Mutations in a nanobody designed against a nuclear transport factor 2 family protein

Target, a nuclear transport factor 2 family protein from Nocardioides: MEDHRSDIAALESLRWGALLDGDTAALEQLMHDDLAYTHSNGLVDTRTEFLTRLTSGQLRYADIETSDQSIRIHADTTVVTGHAVLTTGSTESRLITPIRYTAVWARTSDGWRHVAWHSSPATV

Starting nanobody, numbered sequentially like the target: QVQLVESGGGLVQPGGRLRLSCAASGFTSSSSVMQWYRQSPGTERELVAAIYTYGGGTDYGDSVKGRFTISRDNAKTTVYLEMNSLKPEDTATYYCSAIEFAKKYWGRGTQVTVSS

The two are predicted to dock like this:
């Protein structure tokens, strides 16, 4: 039986890097076309809406620190939970938001795709 | 297109060392995670080591921690596996793999044999 844990760890690393770099082409390849992306303030984006926030400059990640990652594989679905401290915005107007998150990956015929994201504000 | 070519395998005595190389082409180096896997006959392929792009760091299989080191030369798009204190249990075909975007790629493999 093949161990997919290392694949999901790799995909999460690529997703975080693409967010930090603003690499919408990479993010589009990682994200399922059926993605539901719930931000920490409760706003829900489709894949297209989320990517548009990056290309328009409405959303920009200046720094991302991650910790406490847990990867749990359930057949063709993998649930990732963890903690992150997100720094968004420009040099003059930065917002630092600690979050707890759940990321869901679904296995498709073309590999794993990020299909759901949900985060909540965290105290630390 | 992505190509991964392993080299450096061979026959070595227990306690010896080898350095495996994986030459990668067709990537941008900032967009891939590189890994080493191994497989012995009759077993499933297992992760040996991974080197990540963002968030830094490396991961190793429990049986090789402290003996093997993965490293990467992004200027040459090459990934290395330094294998020290080799044991007969390390005998396997070693595969380089890469994940770019959401697709996984495999090399052809290189044989490492540690005589017992």

All structures and binding effects described here come from prediction, not from laboratory measurement.

Mutant 1. With lysine 103 to glycine in CDR3, the binder is predicted to outbind the running best, here the starting nanobody. Neither residue holds a steady target contact. However, the binder's Phe101 gains packing on target Leu14, Ala18 and Leu30, while its Ile99 leaves Leu14. Glycine's flexibility may let the loop settle differently. The mutation is kept.

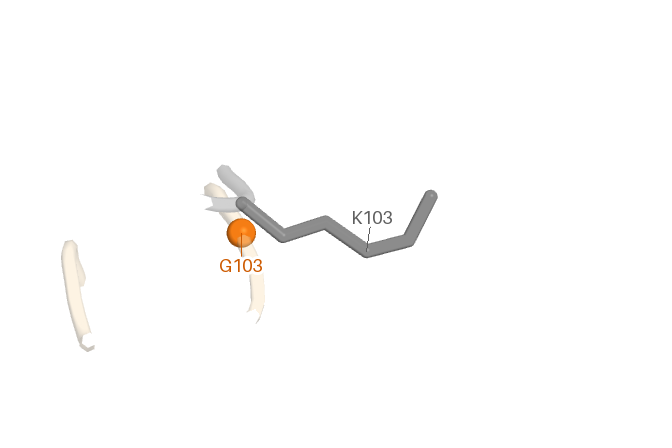
Lysine 103 to glycine, old side chain gray and new orange; target residues, blue in other close-ups, are too distant to appear. Dashes in these pictures mark polar contacts in a single prediction; the description keeps to bonds found in a majority of the models.

Mutant 2. The computed outcome of valine 33 to lysine in CDR1 with tyrosine 52 to tryptophan in CDR2 is a large loss. Val33 originally packs on target Ala10 and Leu14, and Tyr52 on Ala9, Ala10 and Ser13. The mutant cannot be placed reliably. Added charge or bulk may fit poorly against this helix, but either mutation could be responsible. Both are dropped.

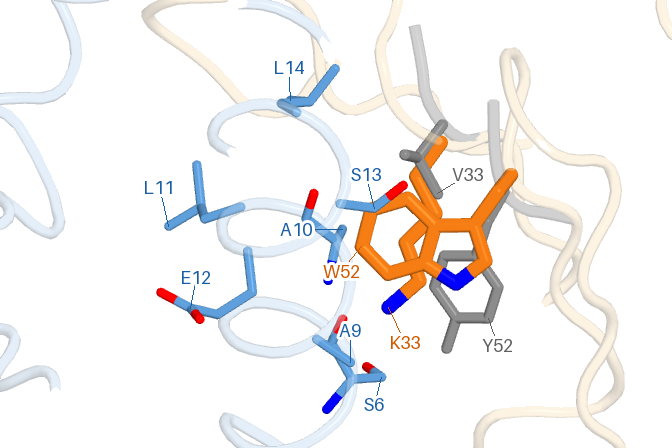
Valine 33 to lysine and tyrosine 52 to tryptophan, overlaid on the earlier pose near target Ala9, Ala10, Ser13 and Leu14.

Mutant 3. Predicted affinity after tyrosine 54 to phenylalanine in CDR2 improves. Removing the hydroxyl costs a hydrogen bond to the backbone of target Ile64, and contact with Leu20 also goes. The ring still lies against Trp16, Gly17 and Ile64 and adds Ser13, with the backbone hydrogen bond to Ser13 preserved. The hydroxyl seems dispensable, and Phe54 is carried forward.

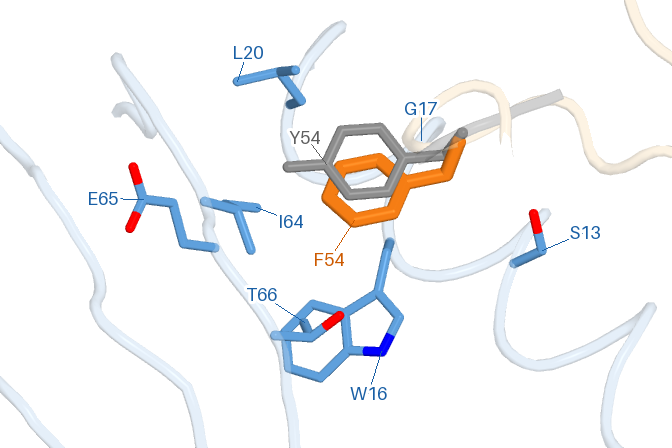
Tyrosine 54 to phenylalanine beside target Ser13, Trp16, Gly17, Leu20 and Ile64.

Mutant 4. With phenylalanine 101 to arginine and lysine 104 to arginine, both in CDR3, the modelled binder underperforms the running best. Arg101 forms a salt bridge with target Asp23 and retains Ala26, but gives up the ring's packing on Leu14, Ala18, Gln29 and Leu30. Arg104 keeps the salt bridge to target Asp7 without lysine's packing there. Lost packing may outweigh the new charge pair. Neither mutation is kept.

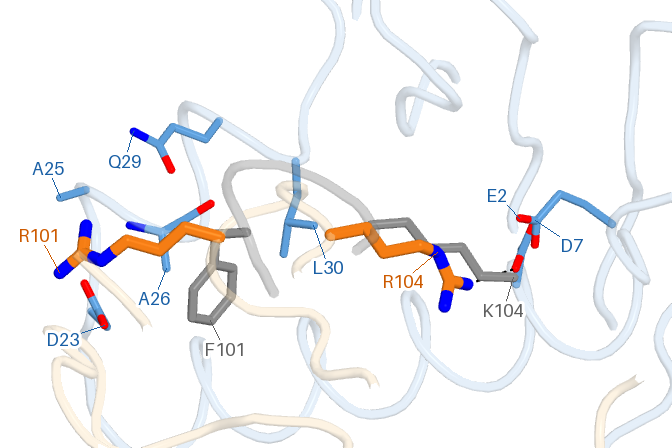
Phenylalanine 101 and lysine 104 to arginine near target Asp7, Asp23, Ala26 and Leu30.

Mutant 5. The expected outcome of phenylalanine 101 to asparagine with lysine 104 to arginine is a large loss. Asn101 touches only target Ala26, and Arg104 again pairs with Asp7. Short, neutral asparagine offers neither the ring's surface nor arginine's salt bridge, which may explain the steeper drop than in mutant 4. The pair is discarded.

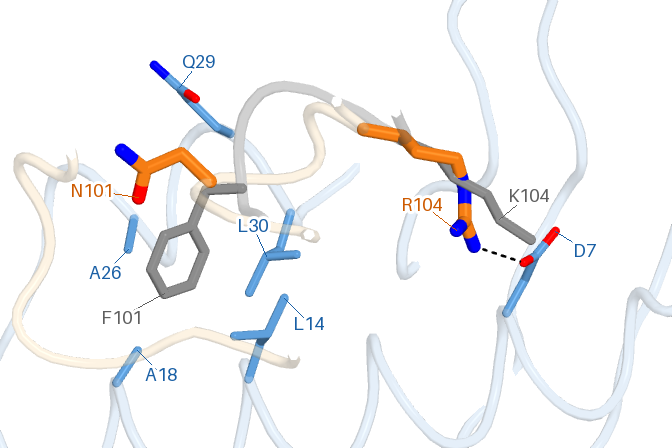
Phenylalanine 101 to asparagine and lysine 104 to arginine near target Asp7, Leu14, Ala26 and Leu30.

Mutant 6. Computed affinity after serine 32 to methionine in CDR1 is essentially unchanged. Both side chains only graze target Leu14, so the added hydrophobic length apparently finds little to grip. Ser32 stays.

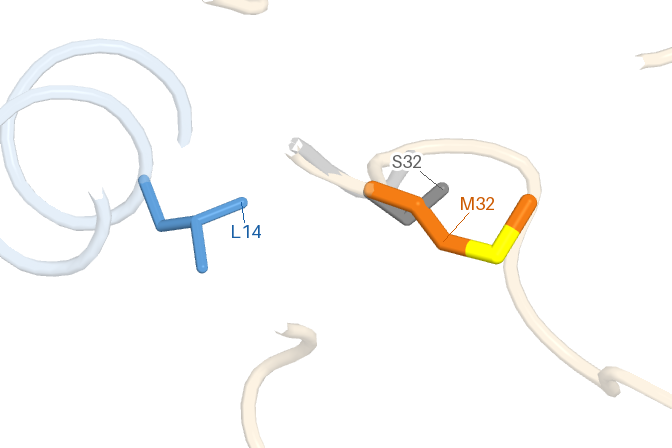
Serine 32 to methionine near target Leu14.

Mutant 7. With tyrosine 52 to phenylalanine and lysine 104 to glycine, the binder is predicted to fall far below the running best. Phe52 keeps target Ala9 and Ala10 but loses Ser13, while Gly104 abandons Asp7, salt bridge included. The pose shifts, and the binder's Val33 and Leu47 leave target Leu14 and Ser6. The salt bridge may be an anchor, though the missing hydroxyl could also matter. Both mutations are dropped.

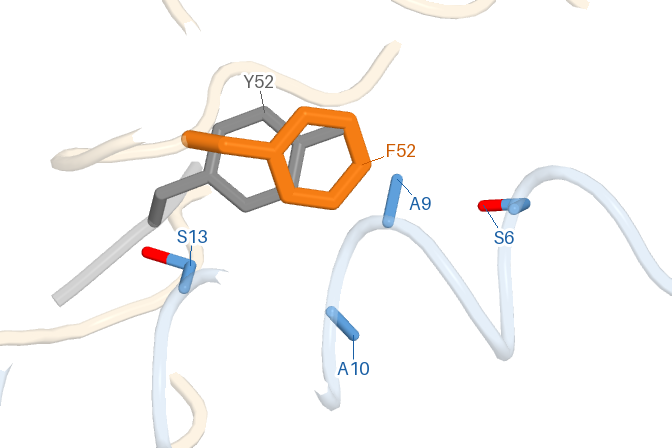
Tyrosine 52 to phenylalanine beside target Ala9, Ala10 and Ser13.

Mutant 8. The modelled outcome of tyrosine 52 to glycine with isoleucine 99 to valine in CDR3 is a large loss. No dependable pose emerges. Tyr52 covers target Ala9, Ala10 and Ser13 in the running best, and Ile99 meets Asp7 and Ala10. Shrinking both plausibly removes support along this helix, but their shares cannot be separated. Neither is retained.

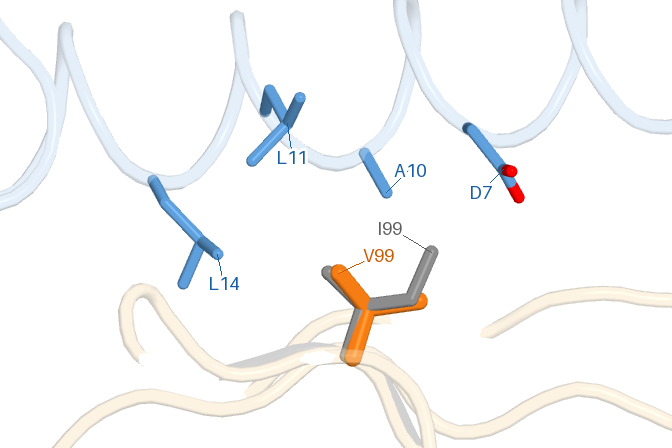
Isoleucine 99 to valine, overlaid on the earlier pose near target Asp7, Ala10, Leu11 and Leu14.

Mutant 9. Predicted affinity after lysine 104 to arginine alone is reduced. The salt bridge to target Asp7 survives but the packing against it disappears, suggesting that lysine fits better in this setting. This mutation may therefore account for some of the losses in mutants 4 and 5. Lys104 stays.

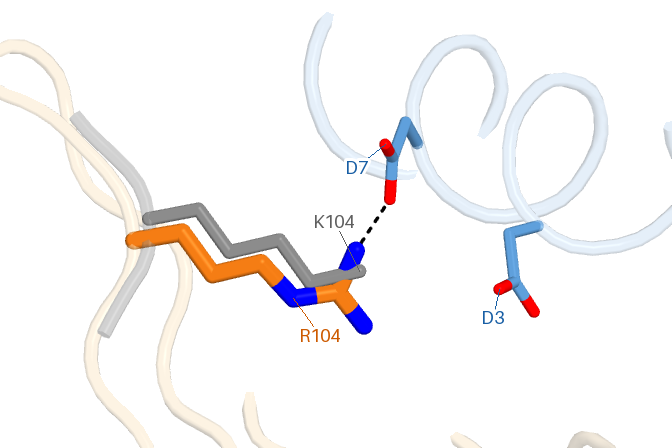
Lysine 104 to arginine near target Asp3 and Asp7.

Mutant 10. With serine 31 to asparagine in CDR1 and isoleucine 99 to tryptophan, the binder is expected to outbind the running best. Where Ser31 merely brushes target Leu14, Asn31 rests on Gly17 and hydrogen bonds to its backbone and to Asp21. Trp99 keeps target Asp7 and Ala10 and extends over Leu11 and Leu14, a hydrophobic surface suited to a broad ring. The binder's Ser30 also bonds to Asp21, while its Tyr52 leaves Ala9 and Ala10. Either mutation could drive the gain, and both are kept.

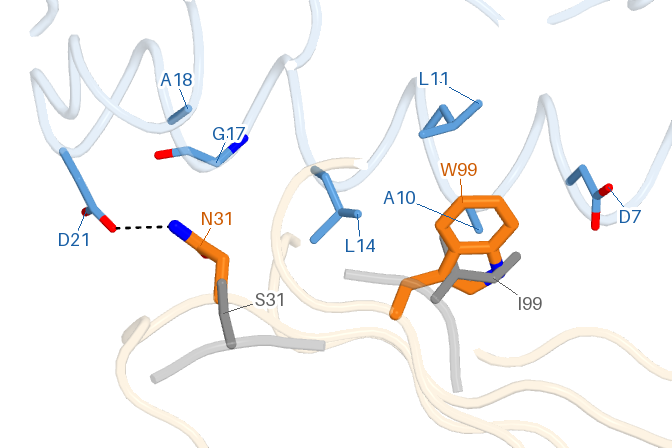
Serine 31 to asparagine and isoleucine 99 to tryptophan beside target Ala10, Leu11, Leu14, Gly17 and Asp21.

Mutant 11. The computed outcome of phenylalanine 54 to leucine is a large loss. Phe54 now spans target Trp16, Gly17, Leu20, Ile64 and Thr66, whereas leucine reaches only Trp16 and Ile64. The branched side chain may fit this patch less well than a flat ring. Phe54 stays.

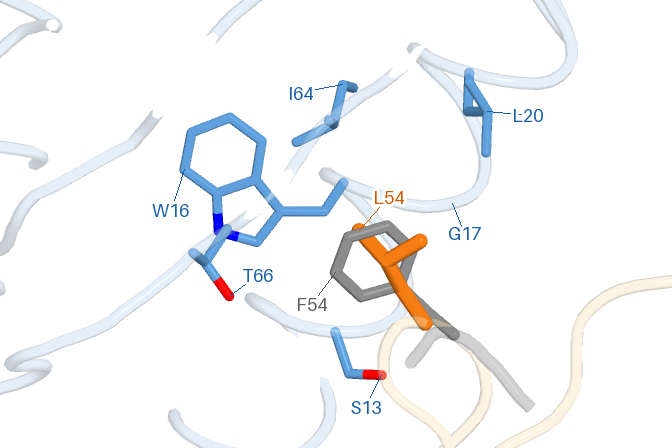
Phenylalanine 54 to leucine beside target Trp16, Gly17, Leu20, Ile64 and Thr66.

Mutant 12. Predicted affinity after phenylalanine 101 to arginine with lysine 104 to arginine, now alongside Asn31 and Trp99, improves. Here Phe101 touches only target Ala26 and Gln29; Arg101 preserves that packing and adds a salt bridge to Asp23. Either residue at 104 simply pairs with target Asp7. Unlike in mutant 4, there is little packing to forfeit, which may explain the reversal. Both mutations are carried forward.

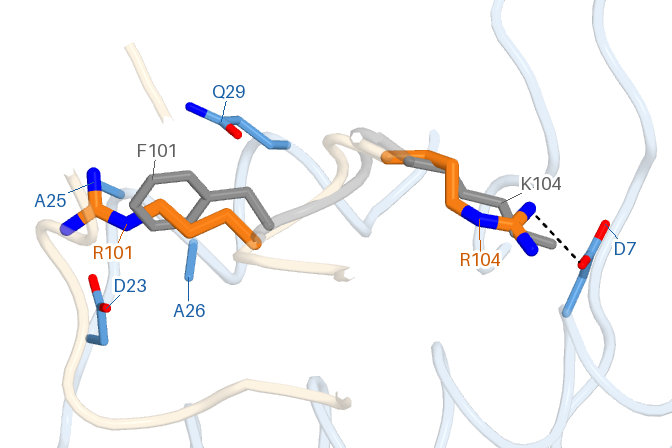
Phenylalanine 101 and lysine 104 to arginine near target Asp7, Asp23, Ala26 and Gln29.

Mutant 13. With arginine 101 to lysine, the modelled binder roughly matches the running best. Lysine still lies along target Ala26 and Gln29 but loses the Asp23 salt bridge, and the binder's Trp99 slips off Leu14. That bridge seems dispensable, so a long, positive side chain may be enough. Arg101 stays.

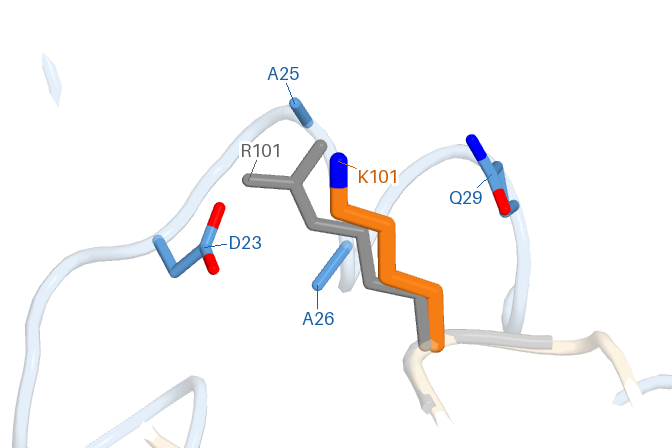
Arginine 101 to lysine near target Asp23, Ala26 and Gln29.

Mutant 14. The predicted outcome of phenylalanine 54 to leucine in this newer background is a loss, milder than in mutant 11. Leucine keeps target Trp16 and Ile64 but misses Gly17 and Thr66. The binder's Thr53 gains hydrogen bonding to target Ser13, apparently without compensating. The mutation is dropped.

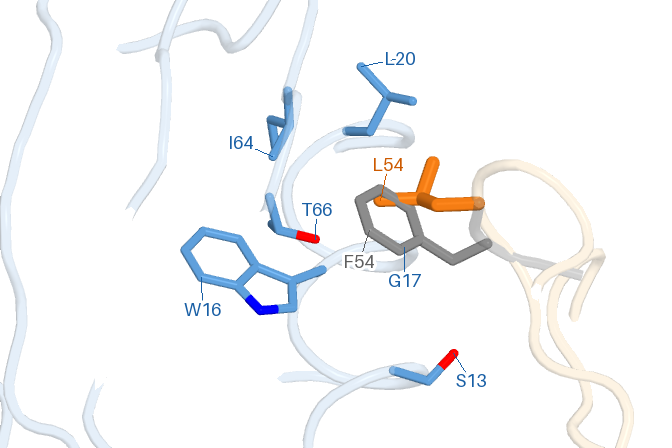
Phenylalanine 54 to leucine near target Trp16, Gly17, Ile64 and Thr66.

Mutant 15. Expected affinity after phenylalanine 54 to glutamate is about the same. Glutamate makes no lasting target contact. The binder's Tyr52 regains target Ala9 and Ala10, but Trp99 loses Leu14 and Arg101 loses Asp23. The contacts do not explain why glutamate is tolerated when leucine is not, and lost ring packing alone cannot account for leucine's results. Phe54 stays.

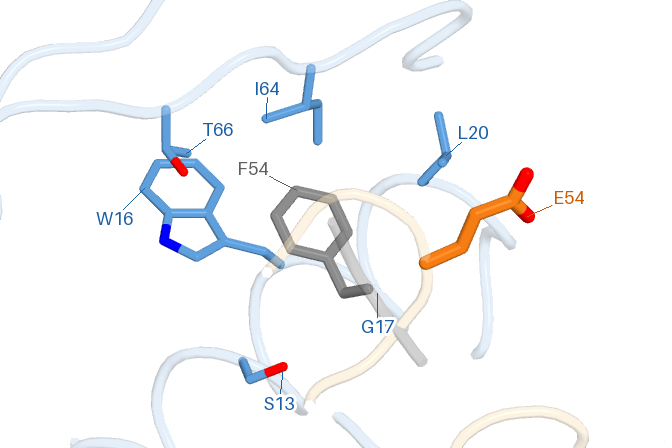
Phenylalanine 54 to glutamate near target Trp16, Gly17, Ile64 and Thr66.

Mutant 16. With tryptophan 99 to isoleucine, the binder is predicted to underperform the running best by a wide margin. Isoleucine keeps target Leu14 but loses Asp7, Ala10 and Leu11. This reversion isolates Trp99 as important in this background, probably because its ring covers so much of the helix face. Trp99 stays.

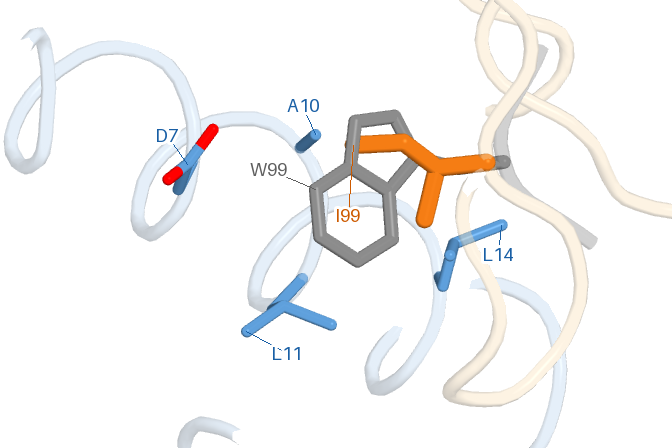
Tryptophan 99 to isoleucine beside target Asp7, Ala10, Leu11 and Leu14.

The best design overall is mutant 12, carrying Asn31, Phe54, Trp99, Arg101, Gly103 and Arg104. Its interface is confidently modelled, and it is predicted to bind far better than the starting nanobody.

Final sequence: QVQLVESGGGLVQPGGRLRLSCAASGFTSSNSVMQWYRQSPGTERELVAAIYTFGGGTDYGDSVKGRFTISRDNAKTTVYLEMNSLKPEDTATYYCSAWERAGRYWGRGTQVTVSS

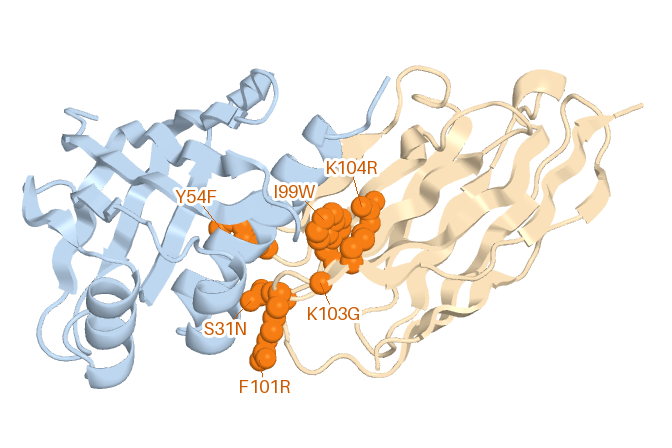
The final complex, target pale blue and binder pale orange, with side chains changed from the start as orange spheres.

The predictions favor a binder that covers the target's helical face around Ala10, Leu11 and Leu14, most clearly with tryptophan at binder position 99, accompanied by Val33 and Tyr52. Polar contacts flank this patch: the binder's Ser30 and Asn31 meet target Asp21, and its framework Tyr37 meets Asp3 and Ser6, though none is tested alone.

The target's acidic residues appear to suit positive side chains at binder position 104, facing Asp7, and, once Asn31 and Trp99 are present, at 101, near Asp23. Glycine is favored over lysine at 103. At 54, beside target Trp16 and Ile64, phenylalanine beats tyrosine and leucine, although glutamate does about as well.

The predictions argue against leucine at 54 and a return to isoleucine at 99. Lysine at 33, replacements for Tyr52, valine at 99, asparagine at 101 and glycine at 104 also warrant caution, though each fares badly only as part of a pair. Context matters, since the same arginines at 101 and 104 lose in one background and win in another.